Target, the limonene-1,2-epoxide hydrolase domain-containing protein from Actinomycetes: MPVKTASDTTSDQHELRALEFFAAWGESFDAMCTPFNVLASEGVWDQRPIPKLTGPRQAMRFLRIAHRVLGLATIDVEILSIASNDDVVHTARIDRLRRADGTLIAAAPVAGVLTFDAGKITHWREYFDATGFLAQTVATSLTHPIRRLGGSLRP

Starting nanobody binder, numbered sequentially along the chain: DVQLVESGGGLVQPGGSLRLSCAYSGSITSINLMDWYRQAPGKERELVAGIPLDGDDDADSTNYADSVKGRFTISRDSAKNTVYLQMNSLKPEDTAVYYCNAFRYSGRRTSLYWGQGTQVTVSS

Here is the predicted structure of the unmutated complex.
């Protein structure tokens, strides 16, 4: 009789992949873009109210815009809990978005649901307080340009 | 911290074989996963194969990119603190820099460590 099931082994692999995926976000902007190879070509990244992004190319384009507009360089992810059932991974975490100089753009508690098929993410839904996130982003963006400009060359 | 040293890259003809090694050292007791990635010129870095370190050494827990299944095998030797990538039936599209990567999850934090990479060139 088989002692273990393929479902149990697959769930453990999915959790490790999700955790590794978030680890890359904390390393550098280039590393942040690398793990999107595990997003299926028709996989959906849904961060409402942001329009759905399909596939690795759209996801990376979104991140490059955030990098250019907000200075996003890393996301330091604190894992509060992670669990899986069959092909679905559930995460609760705190995501801290930072610029290259380490200053904070915004911090948000996030609940994420990642659905896997054949080792790739087919659907990834994020739940978070979008209003609070936007307010933080605006506030930190206003203070950050002033600090960087106030250092030396005002006529 | 974790240090990774890759070796075993080189020039090989199509249909040939190579075995890459990644020796890991330092604070290694909390490493959860070891991976091989590759990056071809003008392409994005991609996952090639991965193996968990925090359980039984079980082939069912390994994973592979579709493009290398049946040709590449990842394995580990815990006594030598080394992970291997056996690459058989090599094709020109396998030409890339291959990177070893270690993933750690401890204290609600995640960390990645990268080696310097080793070049694999498949050409006649």
């Amino acid at each position: 009789m088989p002692v273990k099931t393929a479902s149990d082994t697959t769930s453990d692999q999915h959790e490790l992949r999700a955790l590794e995926f978030f680890a890359a976000w904390g390393e550098s902007f280039d590393a942040m873009c690398t793990p999107f190879n595990v997003l299926a070509s028709e996989g959906v990244w849904d961060q409402r109210p942001i329009p759905k992004l399909t596939g690795p190319r759209q996801a990376m384009r979104f991140l490059r815009i955030a990098h250019r507009v907000l200075g996003l360089a890393t996301i330091d992810v604190e894992i509060l809990s992670i669990a899986s059932n069959d092909d679905v991974v559930h995460t609760a975490r705190i995501d801290r978005l930072r610029r290259a100089d380490g200053t904070l753009i915004a911090a948000a508690p996030v609940a994420g649901v990642l659905t896997f098929d054949a080792g790739k993410i087919t659907h990834w839904r994020e739940y978070f307080d979008a209003t609070g996130f936007l307010a933080q982003t605006v506030a930190t963006s206003l203070t950050h340009p002033i600090r960087r400009l106030g250092g030396s060359l005002r006529p | 911290d974790v240090q990774l040293v890759e070796s075993g890259g080189g020039l090989v003809q199509p249909g040939g074989s190579l075995r890459l090694s990644c020796a890991y050292s330092g604070s290694i007791t909390s490493i959860n996963l070891m991976d091989w990635y590759r990056q071809a010129p003008g392409k994005e870095r991609e996952l090639v194969a991965g193996i968990p370190l925090d359980g039984d050494d079980d082939a069912d827990s390994t994973n592979y990119a579709d493009s290398v299944k049946g040709r590449f095998t990842i394995s580990r030797d815990s006594a030598k603190n080394t992970v291997y990538l056996q690459m058989n039936s090599l094709k020109p599209e396998d030409t890339a820099v291959y990177y070893c990567n270690a993933f750690r999850y401890s204290g609600r934090r995640t960390s990645l460590y990268w080696g310097q990479g080793t070049q694999v060139t498949v050409s006649s």

All structures and binding effects here are computed predictions, not measurements.

## Step 1: Positions 56 and 58

If the binder receives p.Asp56Gly and p.Asp58Tyr, is binding predicted to drop?

Prediction: No, it is expected to rise, making this the current lead. Neither CDR2 position steadily touches the target before or after, but binder Thr62 gains contact with target Ala118, and binder Asn63 hydrogen-bonds to target Gln13. Removing negative charge or reshaping the loop may help indirectly.

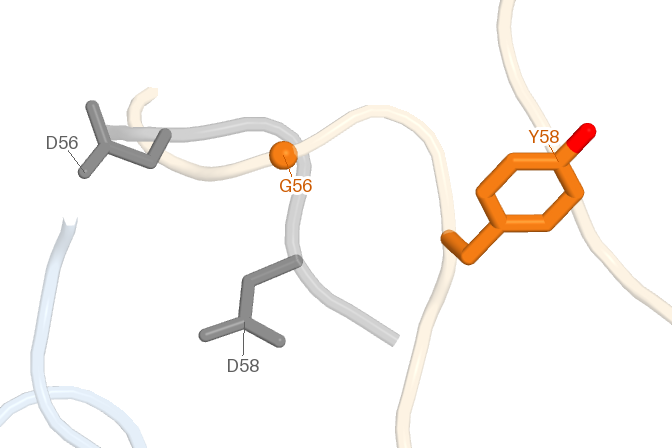
Binder p.Asp56Gly and p.Asp58Tyr, old binder overlaid on the new pose, with old side chains gray, new ones orange and target residues (blue elsewhere) too distant to draw. The close-ups each come from a single predicted structure, whose polar contacts are dashed; the text goes by what most predictions agree on, which may be fewer bonds.

## Step 2: Positions 52 and 103

Which tag fits p.Pro52Gln with p.Phe103His: better, worse or tie?

Prediction: Far worse. In the current lead, Pro52 touches target Gln13 and Phe103 covers target Leu19, Glu20 and Ala23. The variant cannot be placed reliably, perhaps because polar side chains suit this packing poorly.

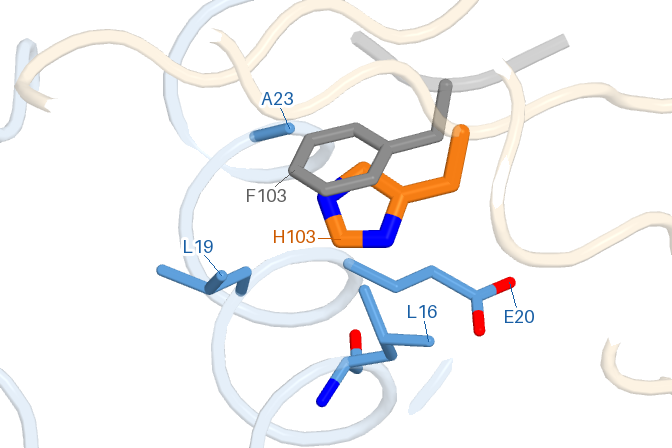
Binder p.Phe103His beside target Leu16, Leu19, Glu20 and Ala23.

## Step 3: Positions 35 and 110

How should p.Asp35Asn with p.Thr110Arg rank against the current lead?

Prediction: Below it. Binder Asn35 trades a salt bridge with target Arg17 for hydrogen bonds to Arg17 and Glu20. Binder Arg110 reaches beyond target Ala23 to Leu19, Ile79 and the Val77 backbone, while binder Arg108 loses its salt bridge to target Glu78. The lost charge pairs may outweigh the gains.

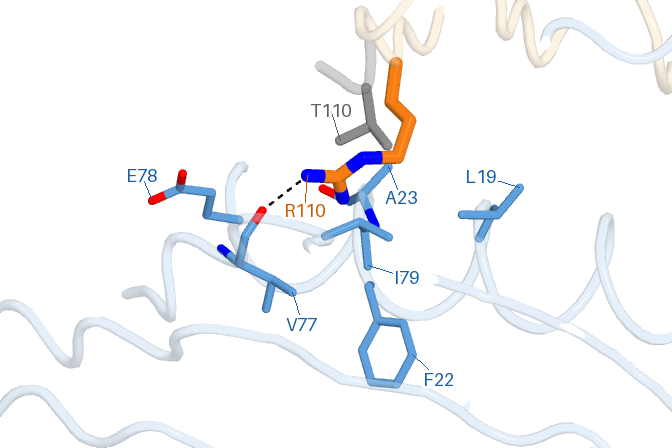
Binder p.Thr110Arg among target Leu19, Ala23, Val77, Glu78 and Ile79.

## Step 4: Positions 54 and 110

Would swapping in p.Asp54Trp and p.Thr110Leu be an upgrade for binding?

Prediction: No, a predicted downgrade. Binder position 54 still makes no steady contact, while Leu110 extends from target Ala23 to Leu19, Phe22, Val77 and Ile79. This hydrophobic packing may come at a price: binder Leu33, Glu44 and Pro52 lose target Arg17, Arg64 and Gln13, respectively.

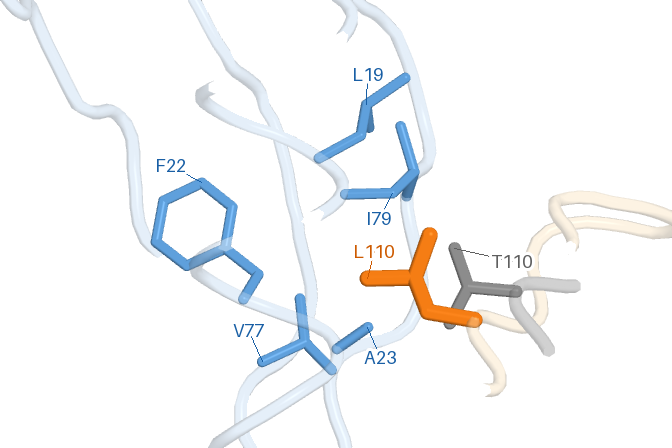
Binder p.Thr110Leu among target Leu19, Phe22, Ala23, Val77 and Ile79.

## Step 5: Positions 33, 35 and 108

Do p.Leu33Gly, p.Asp35Glu and p.Arg108Asn together affect binding?

Prediction: They seem to: modeled binding weakens sharply. No dependable pose emerges. Glycine removes the side chain that lay against target Arg17 and Glu20, glutamate lengthens Arg17's salt-bridge partner, and asparagine removes the charge paired with target Glu78. Any could contribute.

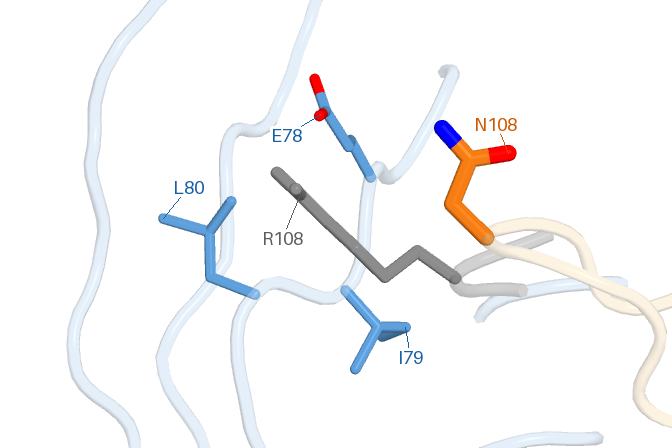
Binder p.Arg108Asn, overlaid on the earlier pose, near target Glu78, Ile79 and Leu80.

## Step 6: Positions 108 and 112

Does a variant with p.Arg108Leu and p.Leu112Tyr hold the target more tightly?

Prediction: Seemingly not; its predicted grip loosens greatly, and its placement is uncertain. Binder Leu108 cannot keep the salt bridge to target Glu78, and tyrosine may be too bulky where binder Leu112 meets target Ala23, Ala24 and Glu27.

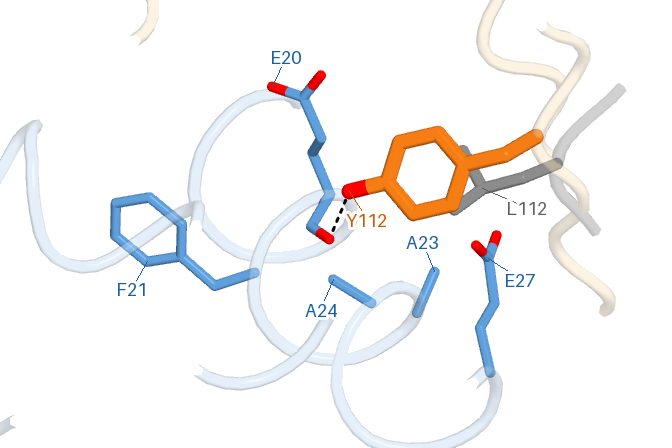
Binder p.Leu112Tyr near target Glu20, Ala23, Ala24 and Glu27.

## Step 7: Positions 33 and 103

Assuming p.Leu33Met and p.Phe103Val are introduced, is binding predicted to drop?

Prediction: Yes, steeply. Binder Met33 keeps target Arg17 but exchanges Glu20 for Leu16. Binder Val103 keeps target Glu20 but loses Leu19 and Ala23. Although binder Thr110 picks up target Leu19, losing the ring plausibly leaves the helix poorly covered.

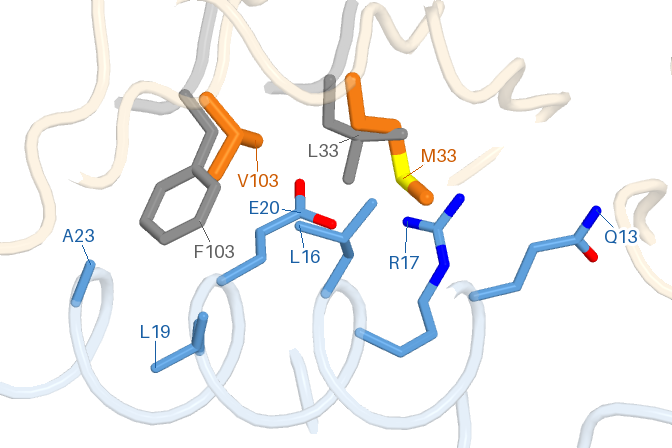
Binder p.Leu33Met and p.Phe103Val with target Leu16, Arg17, Leu19, Glu20 and Ala23.

## Step 8: Positions 35 and 110

Is p.Asp35Asn with p.Thr110Leu better, worse or a tie?

Prediction: Worse. Binder Leu110 again reaches the hydrophobic patch beyond target Ala23, and Asn35 again substitutes hydrogen bonds for the salt bridge to target Arg17. As in step 4, binder Leu33 and Glu44 lose target Arg17 and Arg64, suggesting that leucine here disturbs contacts elsewhere.

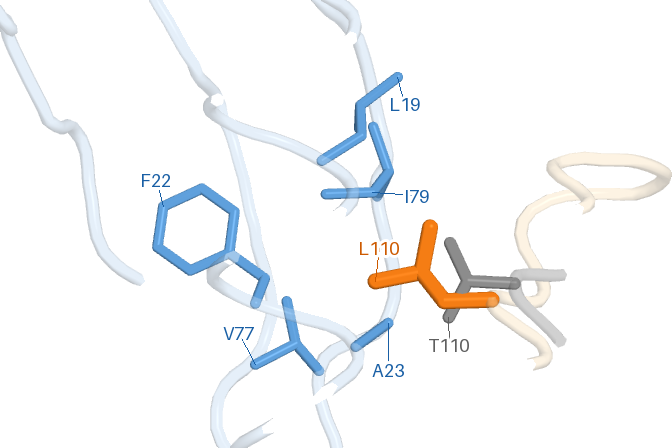
Binder p.Thr110Leu beside target Leu19, Phe22, Ala23, Val77 and Ile79.

## Step 9: Positions 33 and 54

Where does p.Leu33Phe with p.Asp54Tyr rank against the current lead?

Prediction: Below it. Both rings gain target Leu16, and binder Phe33 retains target Arg17 and Glu20. However, binder Tyr37 and Asn63 lose hydrogen bonds to target Glu20 and Gln13, and binder Thr62 leaves target Ala118, possibly to accommodate the added bulk.

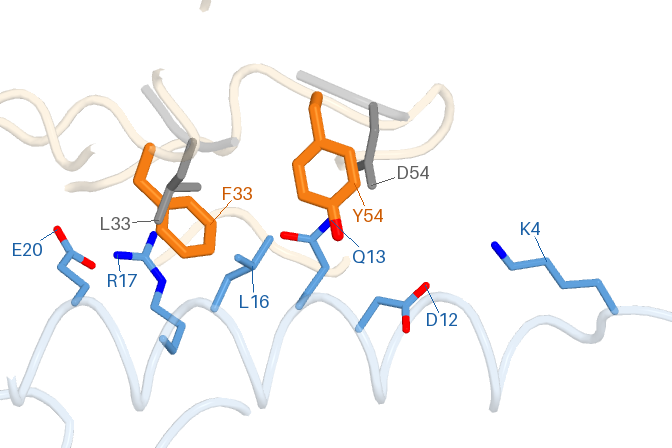
Binder p.Leu33Phe and p.Asp54Tyr near target Gln13, Leu16, Arg17 and Glu20.

## Step 10: Positions 32, 50 and 52

Would p.Asn32Leu, p.Gly50Tyr and p.Pro52Phe together upgrade binding?

Prediction: No, a large predicted downgrade, with no trustworthy pose. The original residues touch target Leu16, graze Arg17 and touch Gln13, respectively. Aromatic rings may overcrowd the space around the compact glycine and proline they replace.

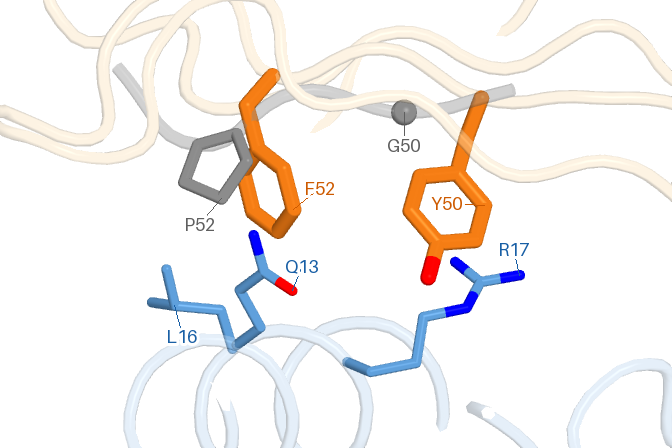
Binder p.Gly50Tyr and p.Pro52Phe near target Gln13, Leu16 and Arg17.

## Step 11: Positions 33 and 52

Do p.Leu33Ile and p.Pro52Ile affect binding?

Prediction: They seem to: computed binding improves, and both join the current lead. Binder Ile33 adds target Leu16 to Arg17 and Glu20, while binder Ile52 adds target Arg17 to Gln13. The pose shifts, shedding the same contacts lost in step 9, so those losses alone cannot explain that result. Branched, medium-sized side chains may fit this helix better.

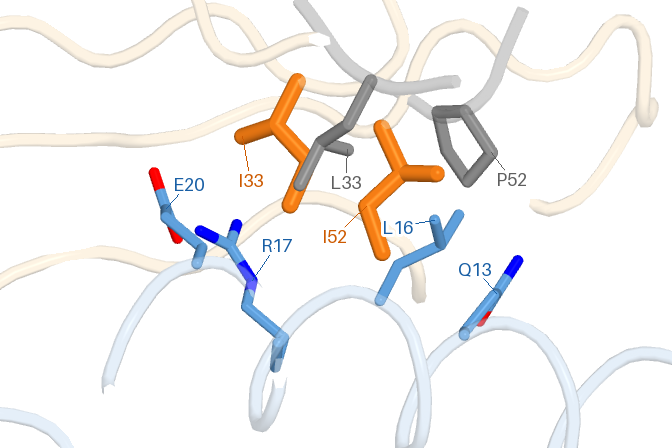
Binder p.Leu33Ile and p.Pro52Ile with target Gln13, Leu16, Arg17 and Glu20.

## Step 12: Positions 52, 103 and 112

Do p.Ile52Val, p.Phe103Met and p.Leu112Met tighten the binder's hold?

Prediction: Seemingly not; its modeled grip loosens. Binder Val52 now only grazes target Gln13, Leu16 and Arg17, binder Met103 loses target Ala23, and binder Met112 keeps leucine's partners. The pose shifts and gains contacts with target Asn37, Val38 and Ile79, apparently too little to offset thinner helix packing.

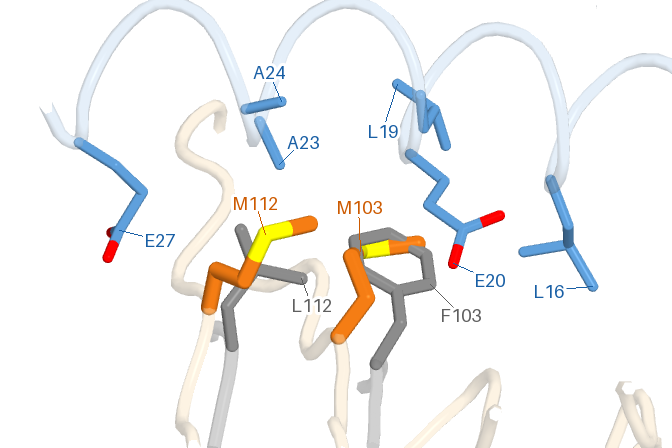
Binder p.Phe103Met and p.Leu112Met along target Leu19, Glu20, Ala23, Ala24 and Glu27.

## Step 13: Positions 32, 58 and 105

With p.Asn32Met, p.Tyr58Lys and p.Tyr105Phe, is binding predicted to drop?

Prediction: Yes, it is expected to fall. Binder Met32 keeps target Leu16, binder Lys58 trades target Thr9 for a salt bridge with Asp12, and binder Phe105 adds target Ile79 to Leu19. Binder Arg108 also regains target Glu78. These apparent gains leave the decline unexplained.

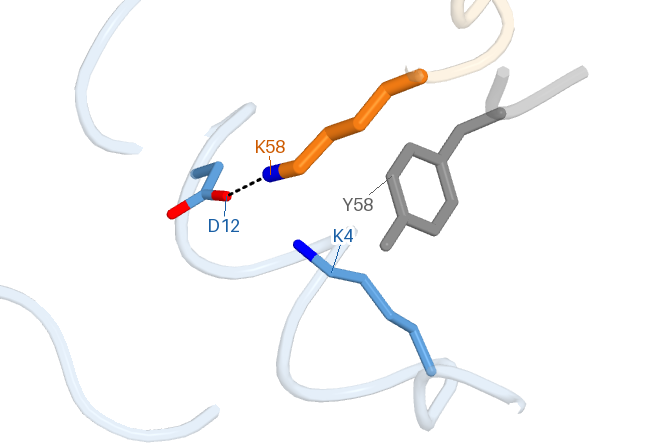
Binder p.Tyr58Lys near target Lys4 and Asp12, with the old binder overlaid on the new pose.

## Step 14: Positions 54, 108 and 111

Which tag suits p.Asp54Gly, p.Arg108Leu and p.Ser111Gly together: better, worse or tie?

Prediction: Roughly a tie, so the current lead stays. Binder position 54 loses only faint contact with target Gln13 and Leu16, position 108 still skims target Ile79 and Leu80, and position 111 remains unengaged. Binder Leu47 gains target Val38 without evident benefit.

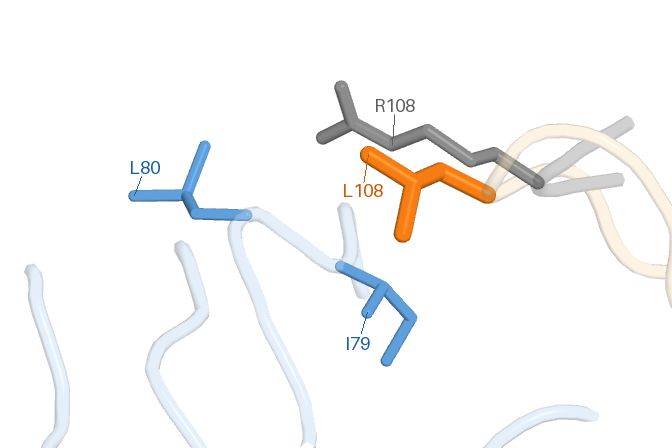
Binder p.Arg108Leu beside target Ile79 and Leu80.

## Step 15: Positions 32, 105 and 108

How do p.Asn32Lys, p.Tyr105Arg and p.Arg108Leu together rank against the current lead?

Prediction: Above it, and all are carried forward. Binder Lys32 keeps target Leu16. Binder Arg105 retains target Leu19, adds Leu16 and forms a salt bridge with Glu15, while binder Leu108 now settles against target Ile79 and Leu80. Since p.Arg108Leu also appears in the tie, the new charge pair is a plausible contributor, though no replacement is isolated.

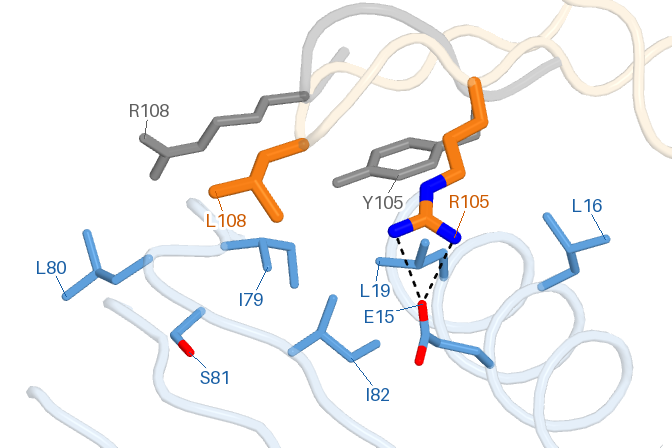
Binder p.Tyr105Arg and p.Arg108Leu with target Glu15, Leu16, Leu19, Ile79 and Leu80.

## Step 16: Positions 35, 108 and 110

Would swapping in p.Asp35Glu, p.Leu108Gln and p.Thr110Ser be an upgrade?

Prediction: No, a downgrade. Binder Glu35 still pairs with target Arg17, and binder Ser110 grazes target Ala23 but no longer Leu19. Polar Gln108 gives up the binder's packing against target Ile79 and Leu80, and binder Arg105 loses its bridge to target Glu15. Those last losses may explain the decline.

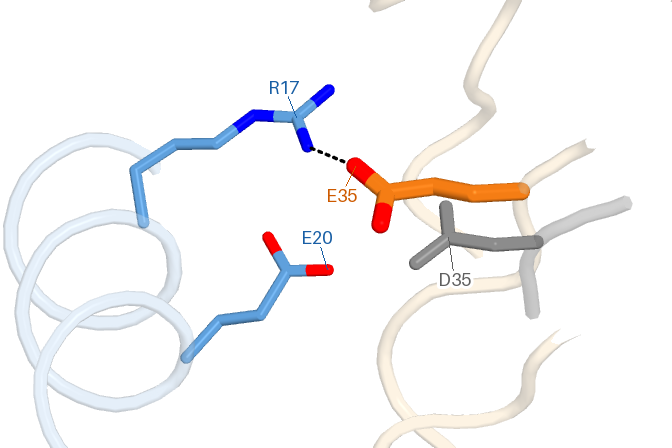
Binder p.Asp35Glu beside target Arg17 and Glu20.

## Step 17: Positions 103 and 112

Do p.Phe103Tyr and p.Leu112Trp affect binding?

Prediction: They seem to: predicted binding weakens greatly. Binder Tyr103 keeps target Leu19 and Glu20, binder Trp112 adds target Glu20 to leucine's partners, and binder Tyr58 gains target Lys4 and Thr9. Yet the salt bridge from binder Arg105 to target Glu15 disappears. Crowding is possible, but the contacts do not fully explain so large a fall.

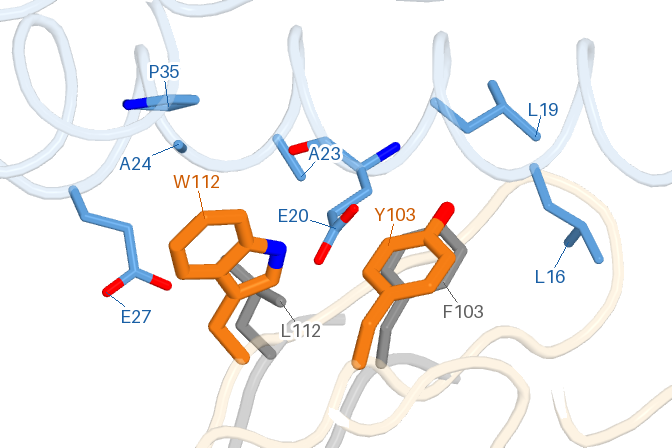
Binder p.Phe103Tyr and p.Leu112Trp along target Leu19, Glu20, Ala23, Ala24 and Glu27.

## Which design ranks highest?

The step 15 design is predicted to bind far better than the start. It carries p.Asn32Lys, p.Leu33Ile, p.Pro52Ile, p.Asp56Gly, p.Asp58Tyr, p.Tyr105Arg and p.Arg108Leu.

Final sequence: DVQLVESGGGLVQPGGSLRLSCAYSGSITSIKIMDWYRQAPGKERELVAGIILDGGDYADSTNYADSVKGRFTISRDSAKNTVYLQMNSLKPEDTAVYYCNAFRRSGLRTSLYWGQGTQVTVSS

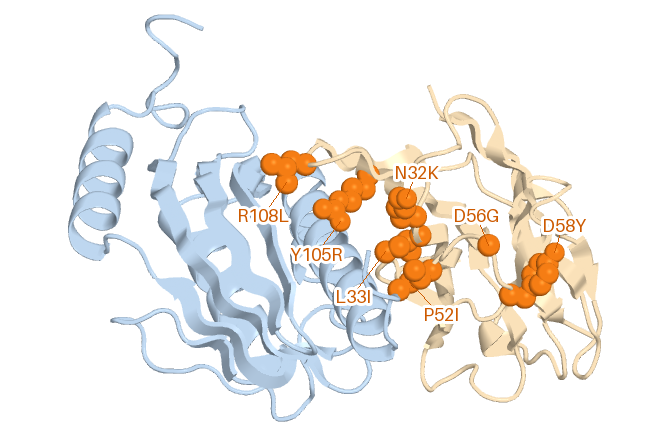
The final complex, target pale blue and binder pale orange, with side chains that differ from the start as orange spheres.

## What does this target want from a binder?

The predictions favor well-fitted hydrophobic side chains along the target's helical stretch from Gln13 to Glu27: binder Ile33, Ile52, Phe103 and Leu112. They also favor complementary charges, with binder Asp35 facing target Arg17 and binder Arg105 facing target Glu15. Around these, binder Lys32 touches target Leu16, and nonpolar binder Leu108 covers target strand residues Ile79 and Leu80. The binder's framework adds Tyr37, Leu47, Asn63 and Trp114, meeting target Thr34, Phe36, Arg17 and Glu27, respectively.

The predictions disfavor variants with aromatic rings at binder positions 33, 50, 52 or 112, larger residues at 110, or the tested replacements of Asp35 and Phe103. Because replacements always come in groups, these individual preferences remain inferences. Extra contacts alone do not reliably improve predicted binding.